# Mutating a nanobody against a bacterial DUF1801 protein

The target is a bacterial protein containing DUF1801, a domain of unknown function. The binding site spans two helical stretches and their adjoining loops.

Target sequence: MPGWKGDIGRQLHALIVATVPDVAMAVRWNSPFYGIEGNGWFVSYHCFPRYVKVTFLTGSGLDPLPPVDSKHETVRYLHVSDESPLDETQFVDWIRQASTLPGADMF

Starting nanobody (VHH): QVQLVETGGGLVQPGGSLRLSCTASGFTVSTNNMTWYRQAPGKQRELVAVIHAKGGKTNYTDSVRGRFTISRDNTKNMVYLQMNSLKPEDTAVYYCNVLGSNSWGQGTQVTVSS

Computed backbone of the complex, before any changes:
């Protein structure tokens, strides 16, 4: 991953692991997915040319709702870039909430 | 009301060790996920280690894994960071905090230089 996107990826990973100590991770479609064994997946991220897209697979159950809508009724997104930096406090809270919800069966 | 005071920083040669301490007041360390962060000159503050309230599980960023150990003393309401095999790239101001908080203390300077 390019410099600033690599930094964002490491930041996202560190916060997810710190928030959910027993989190499982798998890489699919060149994207890390995070979940709870036996309970499915709740978050992933992917690097796009101008931002890192965070996918909350059960985002409709989060409060406040993550800001970017999706065609899938349960999915919400967050875009992170140098110009739209990650709010760590809000992100940790979203991860905490998401880890307590039934996750998605992605694979 | 809520305060976090970091101490124990200093100048150390490469390969050396330091133990940082974090004194918490206004809240209980044992019921919170406690962290150490660091900020090197010209860089963003980064998460280094976490100790979880439940079960006391720990996690570390890759660059310090195996060299740093986060621990806590619930009776003294303190958090520690034992830093071994220190390298020049560990030079930073170190901060303790509750995971997810953006209220920072003064930090403690660690300088690793020959």
């Amino acid at each position: 991953m390019p410099g600033w996107k690599g930094d964002i990826g490491r930041q996202l990973h560190a916060l997810i692991v710190a928030t959910v100590p027993d989190v499982a991770m798998a890489v699919r479609w060149n994207s890390p997915f995070y979940g709870i064994e036996g309970n499915g997946w709740f978050v992933s991220y992917h690097c796009f040319p101008r931002y890192v897209k965070v996918t909350f697979l059960t985002g409709s159950g989060l409060d406040p709702l993550p800001p970017v809508d999706s065609k899938h009724e349960t999915v919400r997104y967050l875009h992170v870039s140098d110009e739209s930096p990650l709010d760590e406090t809000q992100f940790v809270d979203w991860i905490r909430q998401a880890s307590t919800l039934p996750g998605a069966d992605m694979f | 009301q809520v305060q976090l005071v970091e101490t124990g920083g200093g100048l150390v040669q490469p390969g050396g060790s330091l133990r940082l301490s974090c004194t918490a007041s206004g809240f209980t360390v044992s019921t919170n996920n406690m962290t150490w962060y660091r900020q090197a000159p010209g860089k963003q503050r980064e998460l280094v280690a976490v100790i979880h309230a439940k079960g006391g599980k720990t996690n570390y960023t890759d660059s310090v894994r195996g060299r740093f150990t986060i621990s806590r003393d619930n009776t003294k309401n303190m958090v520690y960071l034992q830093m071994n095999s220190l390298k020049p790239e560990d030079t930073a101001v170190y901060y303790c905090n509750v995971l997810g908080s953006n209220s920072w203390g003064q930090g403690t300077q660690v300088t690793v230089s020959s």

Residues are numbered sequentially along each chain, not by an antibody scheme. Every structure, gain, loss and neutral result here is computed rather than measured.

At the start, the binder's Leu47, Val50, His52 and Asn59 cover the target from Ala14 to Pro21, and its Lys57 forms a salt bridge with target Asp22. The binder's Tyr37, Leu99 and Gly100 reach the other helix, at target Glu88, Val92 and Thr89 respectively.

Each candidate is made from, and compared with, the best design so far, called the parent. All mutations are in the binder.

## Candidate 1: S101W

What happens when Ser101 in CDR3 becomes tryptophan?

Prediction: Binding is expected to be much weaker. Serine only grazes target Thr89, and with tryptophan the nanobody has no reliable placement. The large ring may not fit here.

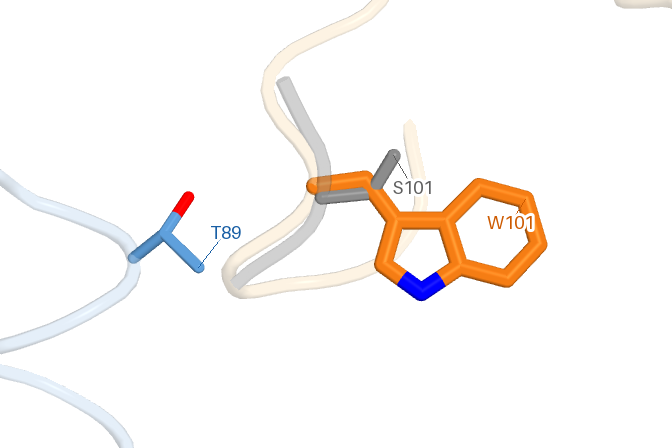
S101W beside target Thr89, with the old side chain in gray, the new one in orange and target residues in blue. These views use one predicted model apiece and draw its polar contacts as dashes; the discussion ignores those that don't recur across predictions.

## Candidate 2: G100S

How does serine fare in place of CDR3's Gly100?

Prediction: Predicted affinity is far lower. Glycine's backbone hydrogen-bonds to target Thr89, whereas the serine variant has no convincing bound structure. That close approach may depend on glycine's small size or backbone flexibility.

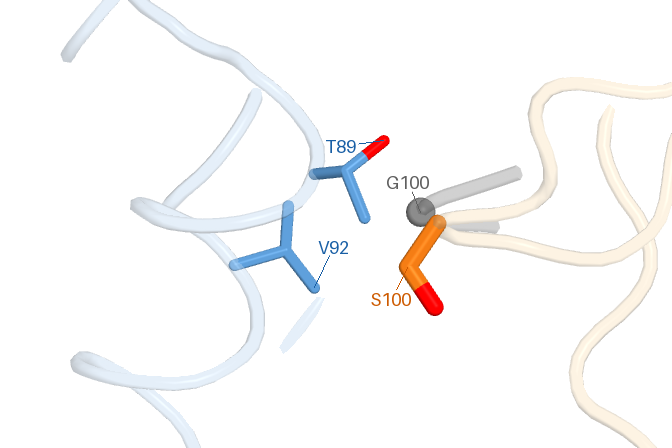
G100S with target Thr89 and Val92.

## Candidate 3: T31E

What does a negative charge do at Thr31 in CDR1?

Prediction: T31E is superior by the score and becomes the parent. Neither threonine nor glutamate keeps a steady contact with the target, so the contacts do not explain the gain.

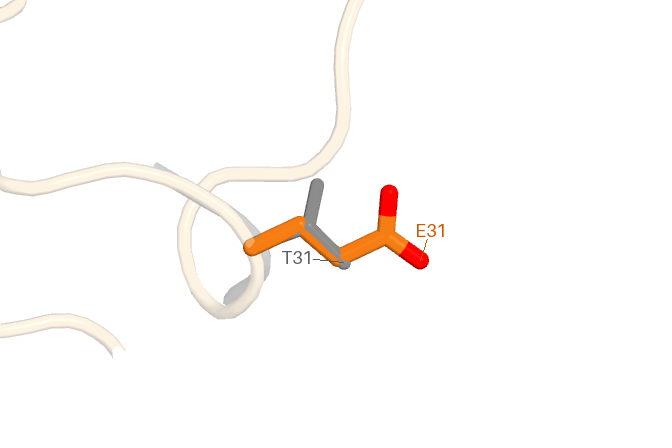
T31E, with no target residue near enough to draw.

## Candidate 4: L99V

What if Leu99 in CDR3 is shortened to valine?

Prediction: The mutation is expected to reduce affinity. Leucine rests against target Ala18, Thr19 and Val92, while valine misses Thr19. The binder's Asn33 and His52 gain hydrogen bonds to the target backbone at Ala18 and Val17, but its Leu47 loses target Ala14. The new bonds apparently do not make up for the lost packing.

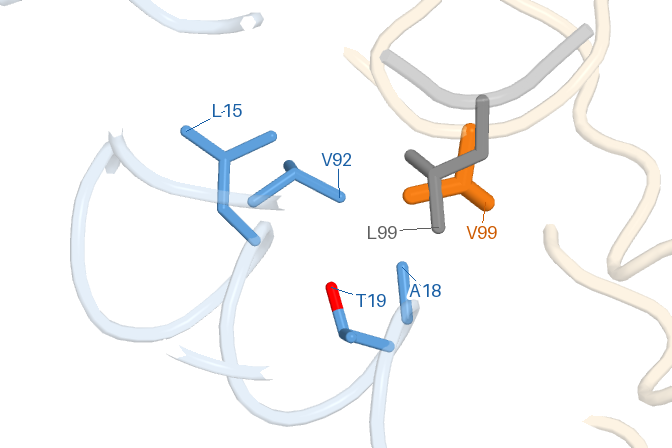
L99V among target Leu15, Ala18, Thr19 and Val92.

## Candidate 5: S101G

What comes of removing the Ser101 side chain?

Prediction: Predicted binding is reduced. Glycine, like serine, only brushes target Thr89, so the contacts offer no explanation. A floppier CDR3 is one possibility.

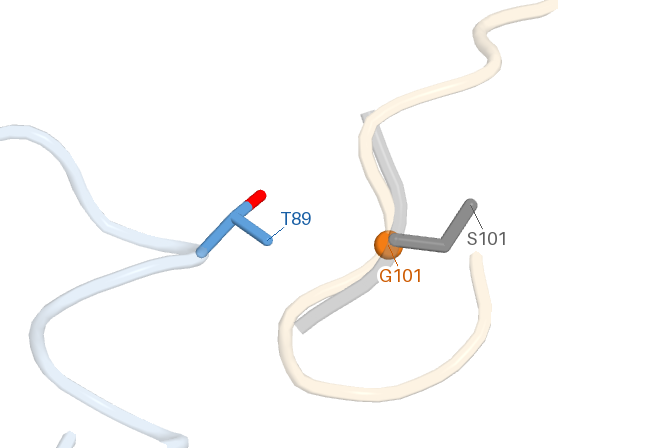
S101G next to target Thr89.

## Candidate 6: N32K

Does lysine in place of CDR1's Asn32 make a difference?

Prediction: Predicted binding is essentially unchanged, and the parent stays. Neither residue has a lasting target contact, which fits a neutral result.

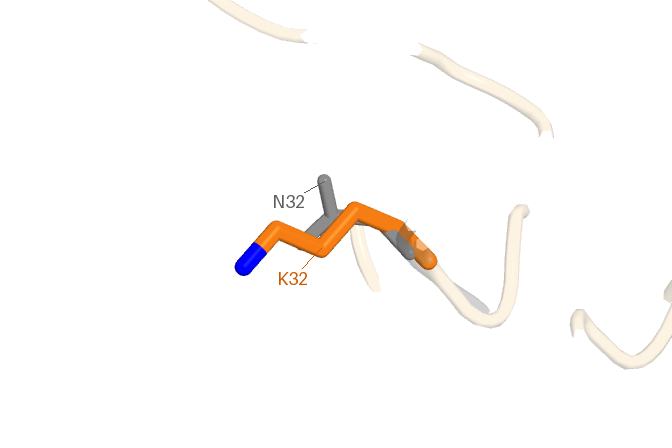
N32K, with no target residue within drawing range.

## Candidate 7: A53G and N102R

How do glycine at CDR2's Ala53 and arginine at CDR3's Asn102 work together?

Prediction: The pair is expected to enhance affinity, and both mutations carry forward. Position 53 has no steady target contact before or after. Asn102 hardly reaches target Thr89, but the longer, positively charged arginine lies against it and forms a salt bridge with target Asp87. That is a plausible source of the gain, though this candidate cannot separate the two mutations.

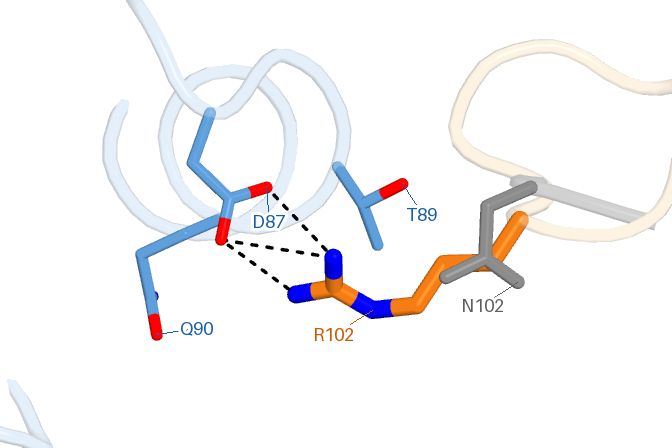
N102R with target Asp87, Thr89 and Gln90.

## Candidate 8: S101T

How does threonine compare with Ser101?

Prediction: S101T is inferior by the score. It keeps the hydroxyl and the glancing contact with target Thr89, leaving the loss unexplained by contacts. Its branched side chain may favor a different loop shape.

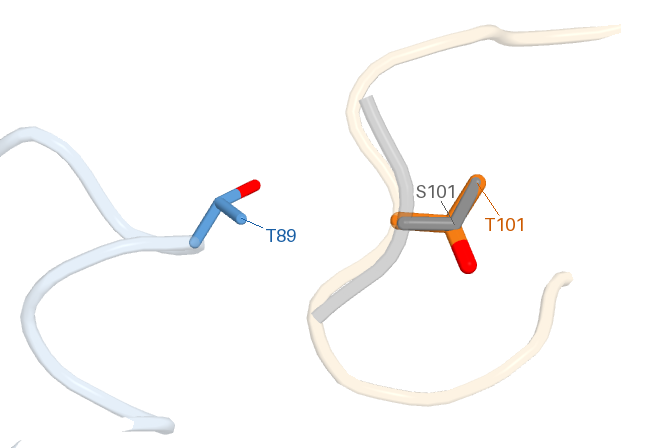
S101T beside target Thr89.

## Candidate 9: H52K

What happens when His52 in CDR2 becomes lysine?

Prediction: This is expected to be a far weaker binder. Histidine hydrogen-bonds to the backbone of target Ala18 and nestles against Ala18 and Pro21. With lysine, no dependable pose emerges, perhaps because a flexible chain cannot replace a compact ring that does both jobs.

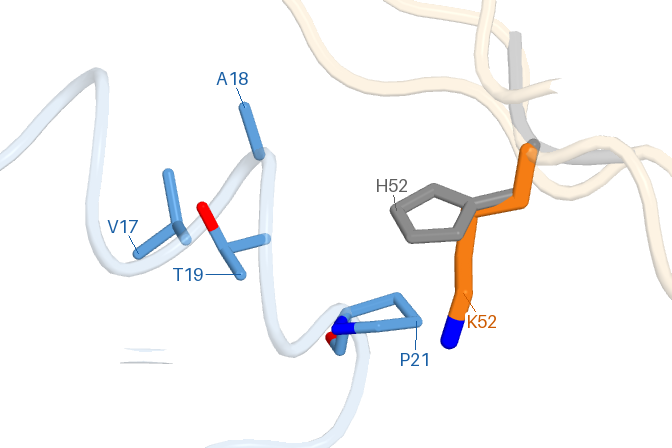
H52K laid onto the parent's pose, with target Val17, Ala18, Thr19 and Pro21.

## Candidate 10: S101I and R102A

What if Ser101 becomes isoleucine while Arg102 becomes alanine?

Prediction: Predicted binding is sharply reduced. The complex cannot be modelled with confidence. Alanine cannot make arginine's salt bridge to target Asp87, and isoleucine adds bulk where serine skims target Thr89. Either or both could be responsible.

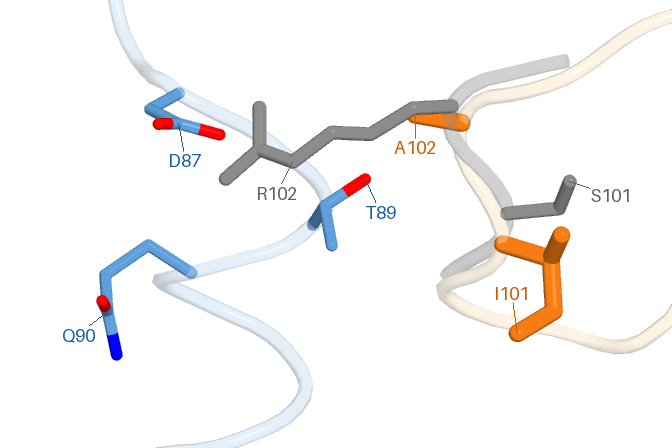
S101I and R102A with target Asp87, Thr89 and Gln90.

## Candidate 11: V50Y

How does tyrosine fare at Val50 in CDR2?

Prediction: V50Y is far inferior by the score. Valine makes a compact hydrophobic contact with target Ala18, and the tyrosine variant finds no clear placement. The ring probably crowds the target helix.

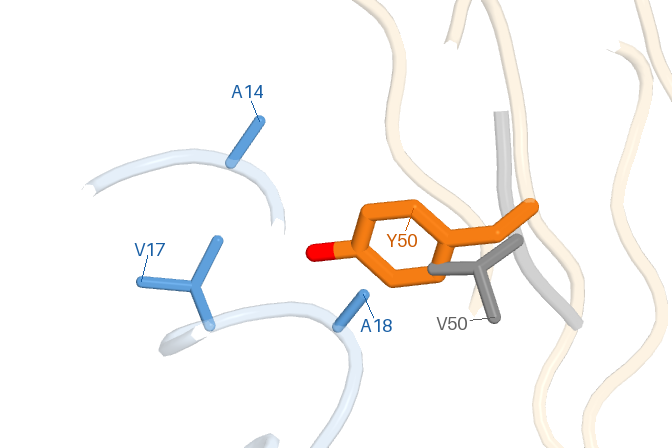
V50Y with target Ala14, Val17 and Ala18.

## Candidate 12: R102D

What does reversing the charge of Arg102 do?

Prediction: Predicted affinity is lower. Aspartate loses the salt bridge to target Asp87 and scarcely meets target Thr89. A short, negative side chain seems poorly matched to this acidic spot.

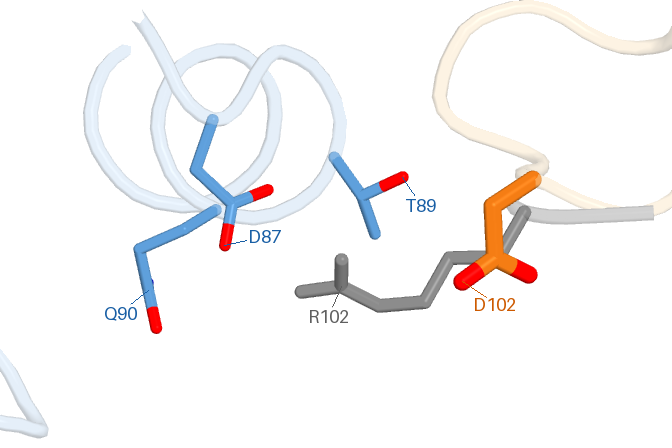
R102D near target Asp87, Thr89 and Gln90.

## Candidate 13: R102I

And if Arg102 becomes a hydrophobic isoleucine?

Prediction: The mutation is expected to reduce affinity greatly. Isoleucine has no charge to pair with target Asp87, and the binding mode becomes uncertain. This supports a role for arginine, although charge alone cannot explain why isoleucine fares worse than aspartate.

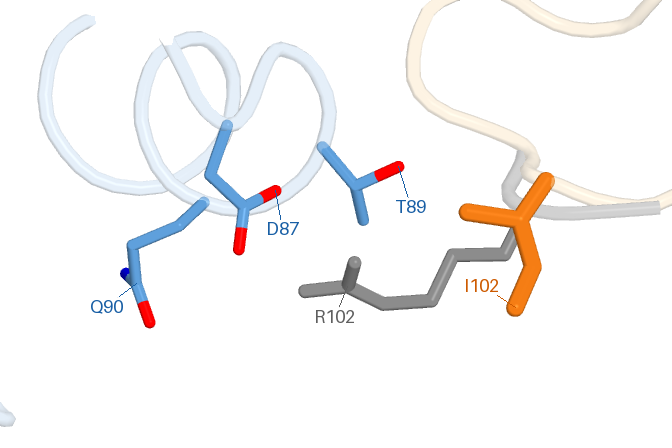
R102I near target Asp87, Thr89 and Gln90.

## Candidate 14: G100L

What is the effect of leucine at Gly100?

Prediction: Predicted affinity is much lower. The parent's backbone hydrogen bond to target Thr89 gives way to a complex with no trustworthy pose. Since small, polar serine and larger, nonpolar leucine share this result, the position appears to need glycine.

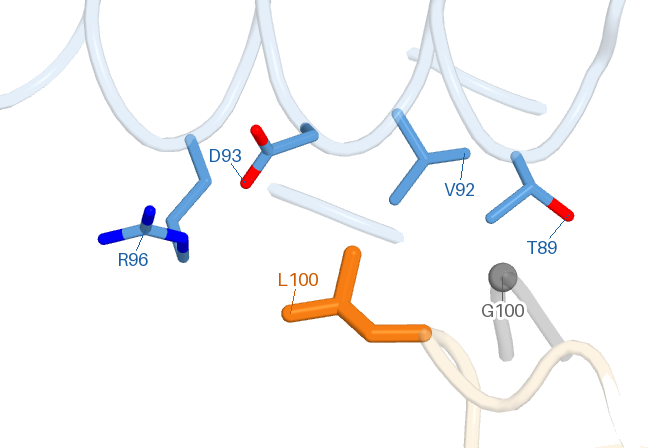
G100L with target Thr89, Val92, Asp93 and Arg96.

## Candidate 15: N32L and R102N

What if Asn32 becomes leucine and Arg102 returns to asparagine?

Prediction: The candidate is expected to be a much weaker binder. It has no reliable pose, and asparagine cannot form the salt bridge to target Asp87. Yet earlier parents dock with Asn102, so Leu32 may contribute, even though Asn32 makes no steady target contact.

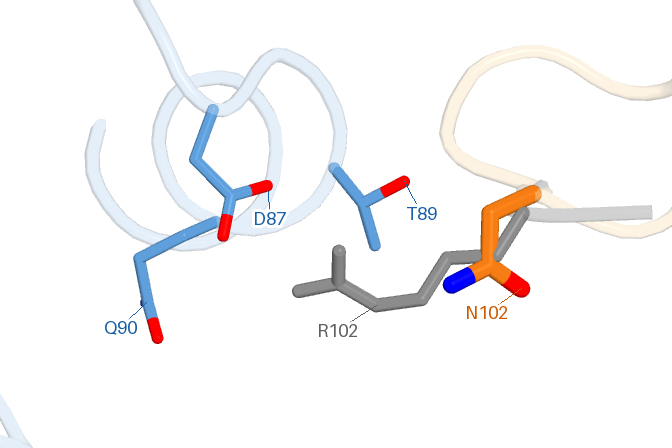
R102N with target Asp87, Thr89 and Gln90.

## Candidate 16: N33D

How does aspartate compare with Asn33 in CDR1?

Prediction: Predicted binding is improved, and this candidate becomes the parent. Asparagine only skims target Ala18 and Thr19, whereas aspartate forms a salt bridge with target Arg96. The two side chains are nearly the same size, so the new charge is the likely cause.

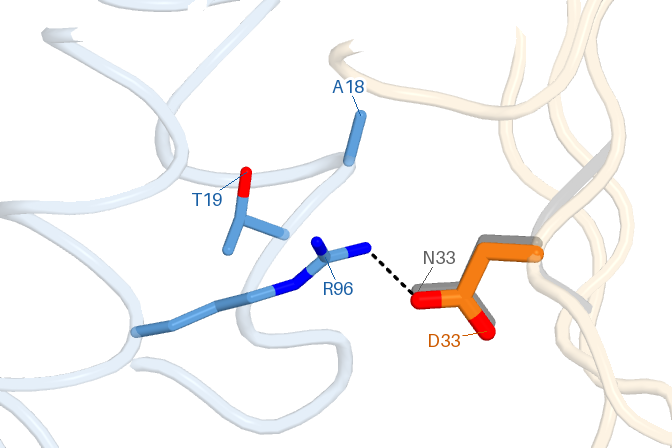
N33D with target Ala18, Thr19 and Arg96.

## Candidate 17: L99M

What happens when methionine replaces Leu99?

Prediction: L99M is far inferior by the score. Methionine keeps target Val92 but trades Ala18 and Thr19 for Arg96, and the nanobody shifts. The binder also loses Asp33's salt bridge to target Arg96, Tyr37's hydrogen bond to target Glu88 and Leu47's packing against target Ala14. Together with the valine result, this suggests that leucine's particular shape keeps the interface aligned.

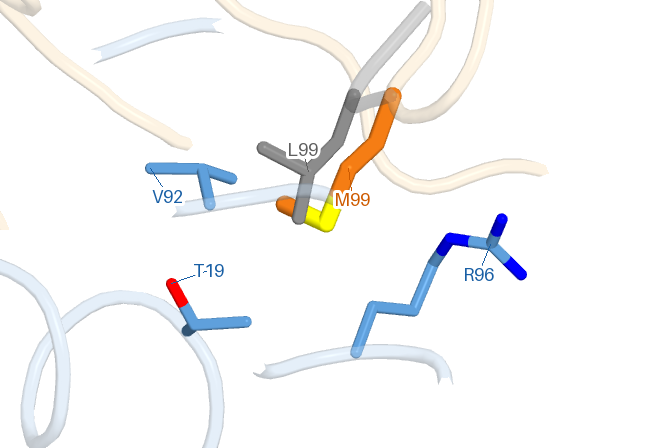
L99M with target Thr19, Val92 and Arg96, the parent laid onto the new pose.

## The final design: T31E, N33D, A53G and N102R

The best design is candidate 16: QVQLVETGGGLVQPGGSLRLSCTASGFTVSENDMTWYRQAPGKQRELVAVIHGKGGKTNYTDSVRGRFTISRDNTKNMVYLQMNSLKPEDTAVYYCNVLGSRSWGQGTQVTVSS

It is far superior to the starting nanobody by the score, and its interface is predicted with moderate confidence.

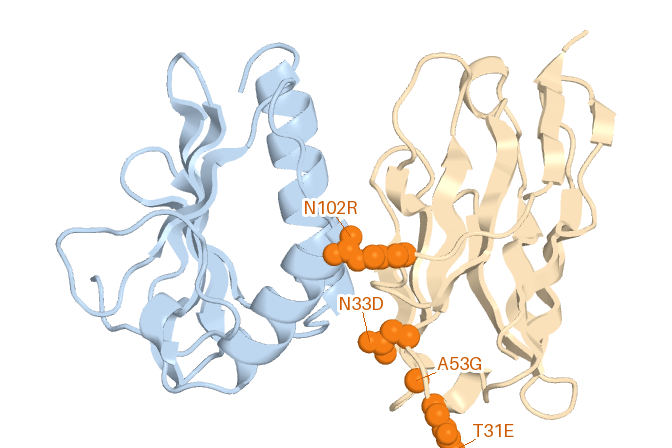
The final complex, with the target in pale blue, the binder in pale orange and the side chains that differ from the start as orange spheres.

## What this target wants from a binder

The predictions favor a closely fitted core. The binder's Leu99 spans target Ala18, Thr19 and Val92, a compact Val50 meets target Ala18, and His52 supplies both ring packing and a hydrogen bond to the target backbone. The binder's Tyr37, Leu47, Lys57 and Asn59 also carry contacts, though no candidate tests them.

Around that core, they favor complementary charges: binder Asp33 for target Arg96, and binder Arg102 for target Asp87. Binder Glu31 helps without a steady contact, while Gly53's own effect is unknown. In CDR3, Gly100 and Ser101 are preferred to every replacement tried.

The changes to avoid, by these predictions, are a side chain at binder position 100, a bulky ring at 50, lysine at 52, loss of arginine at 102, and even conservative swaps at 99 or 101.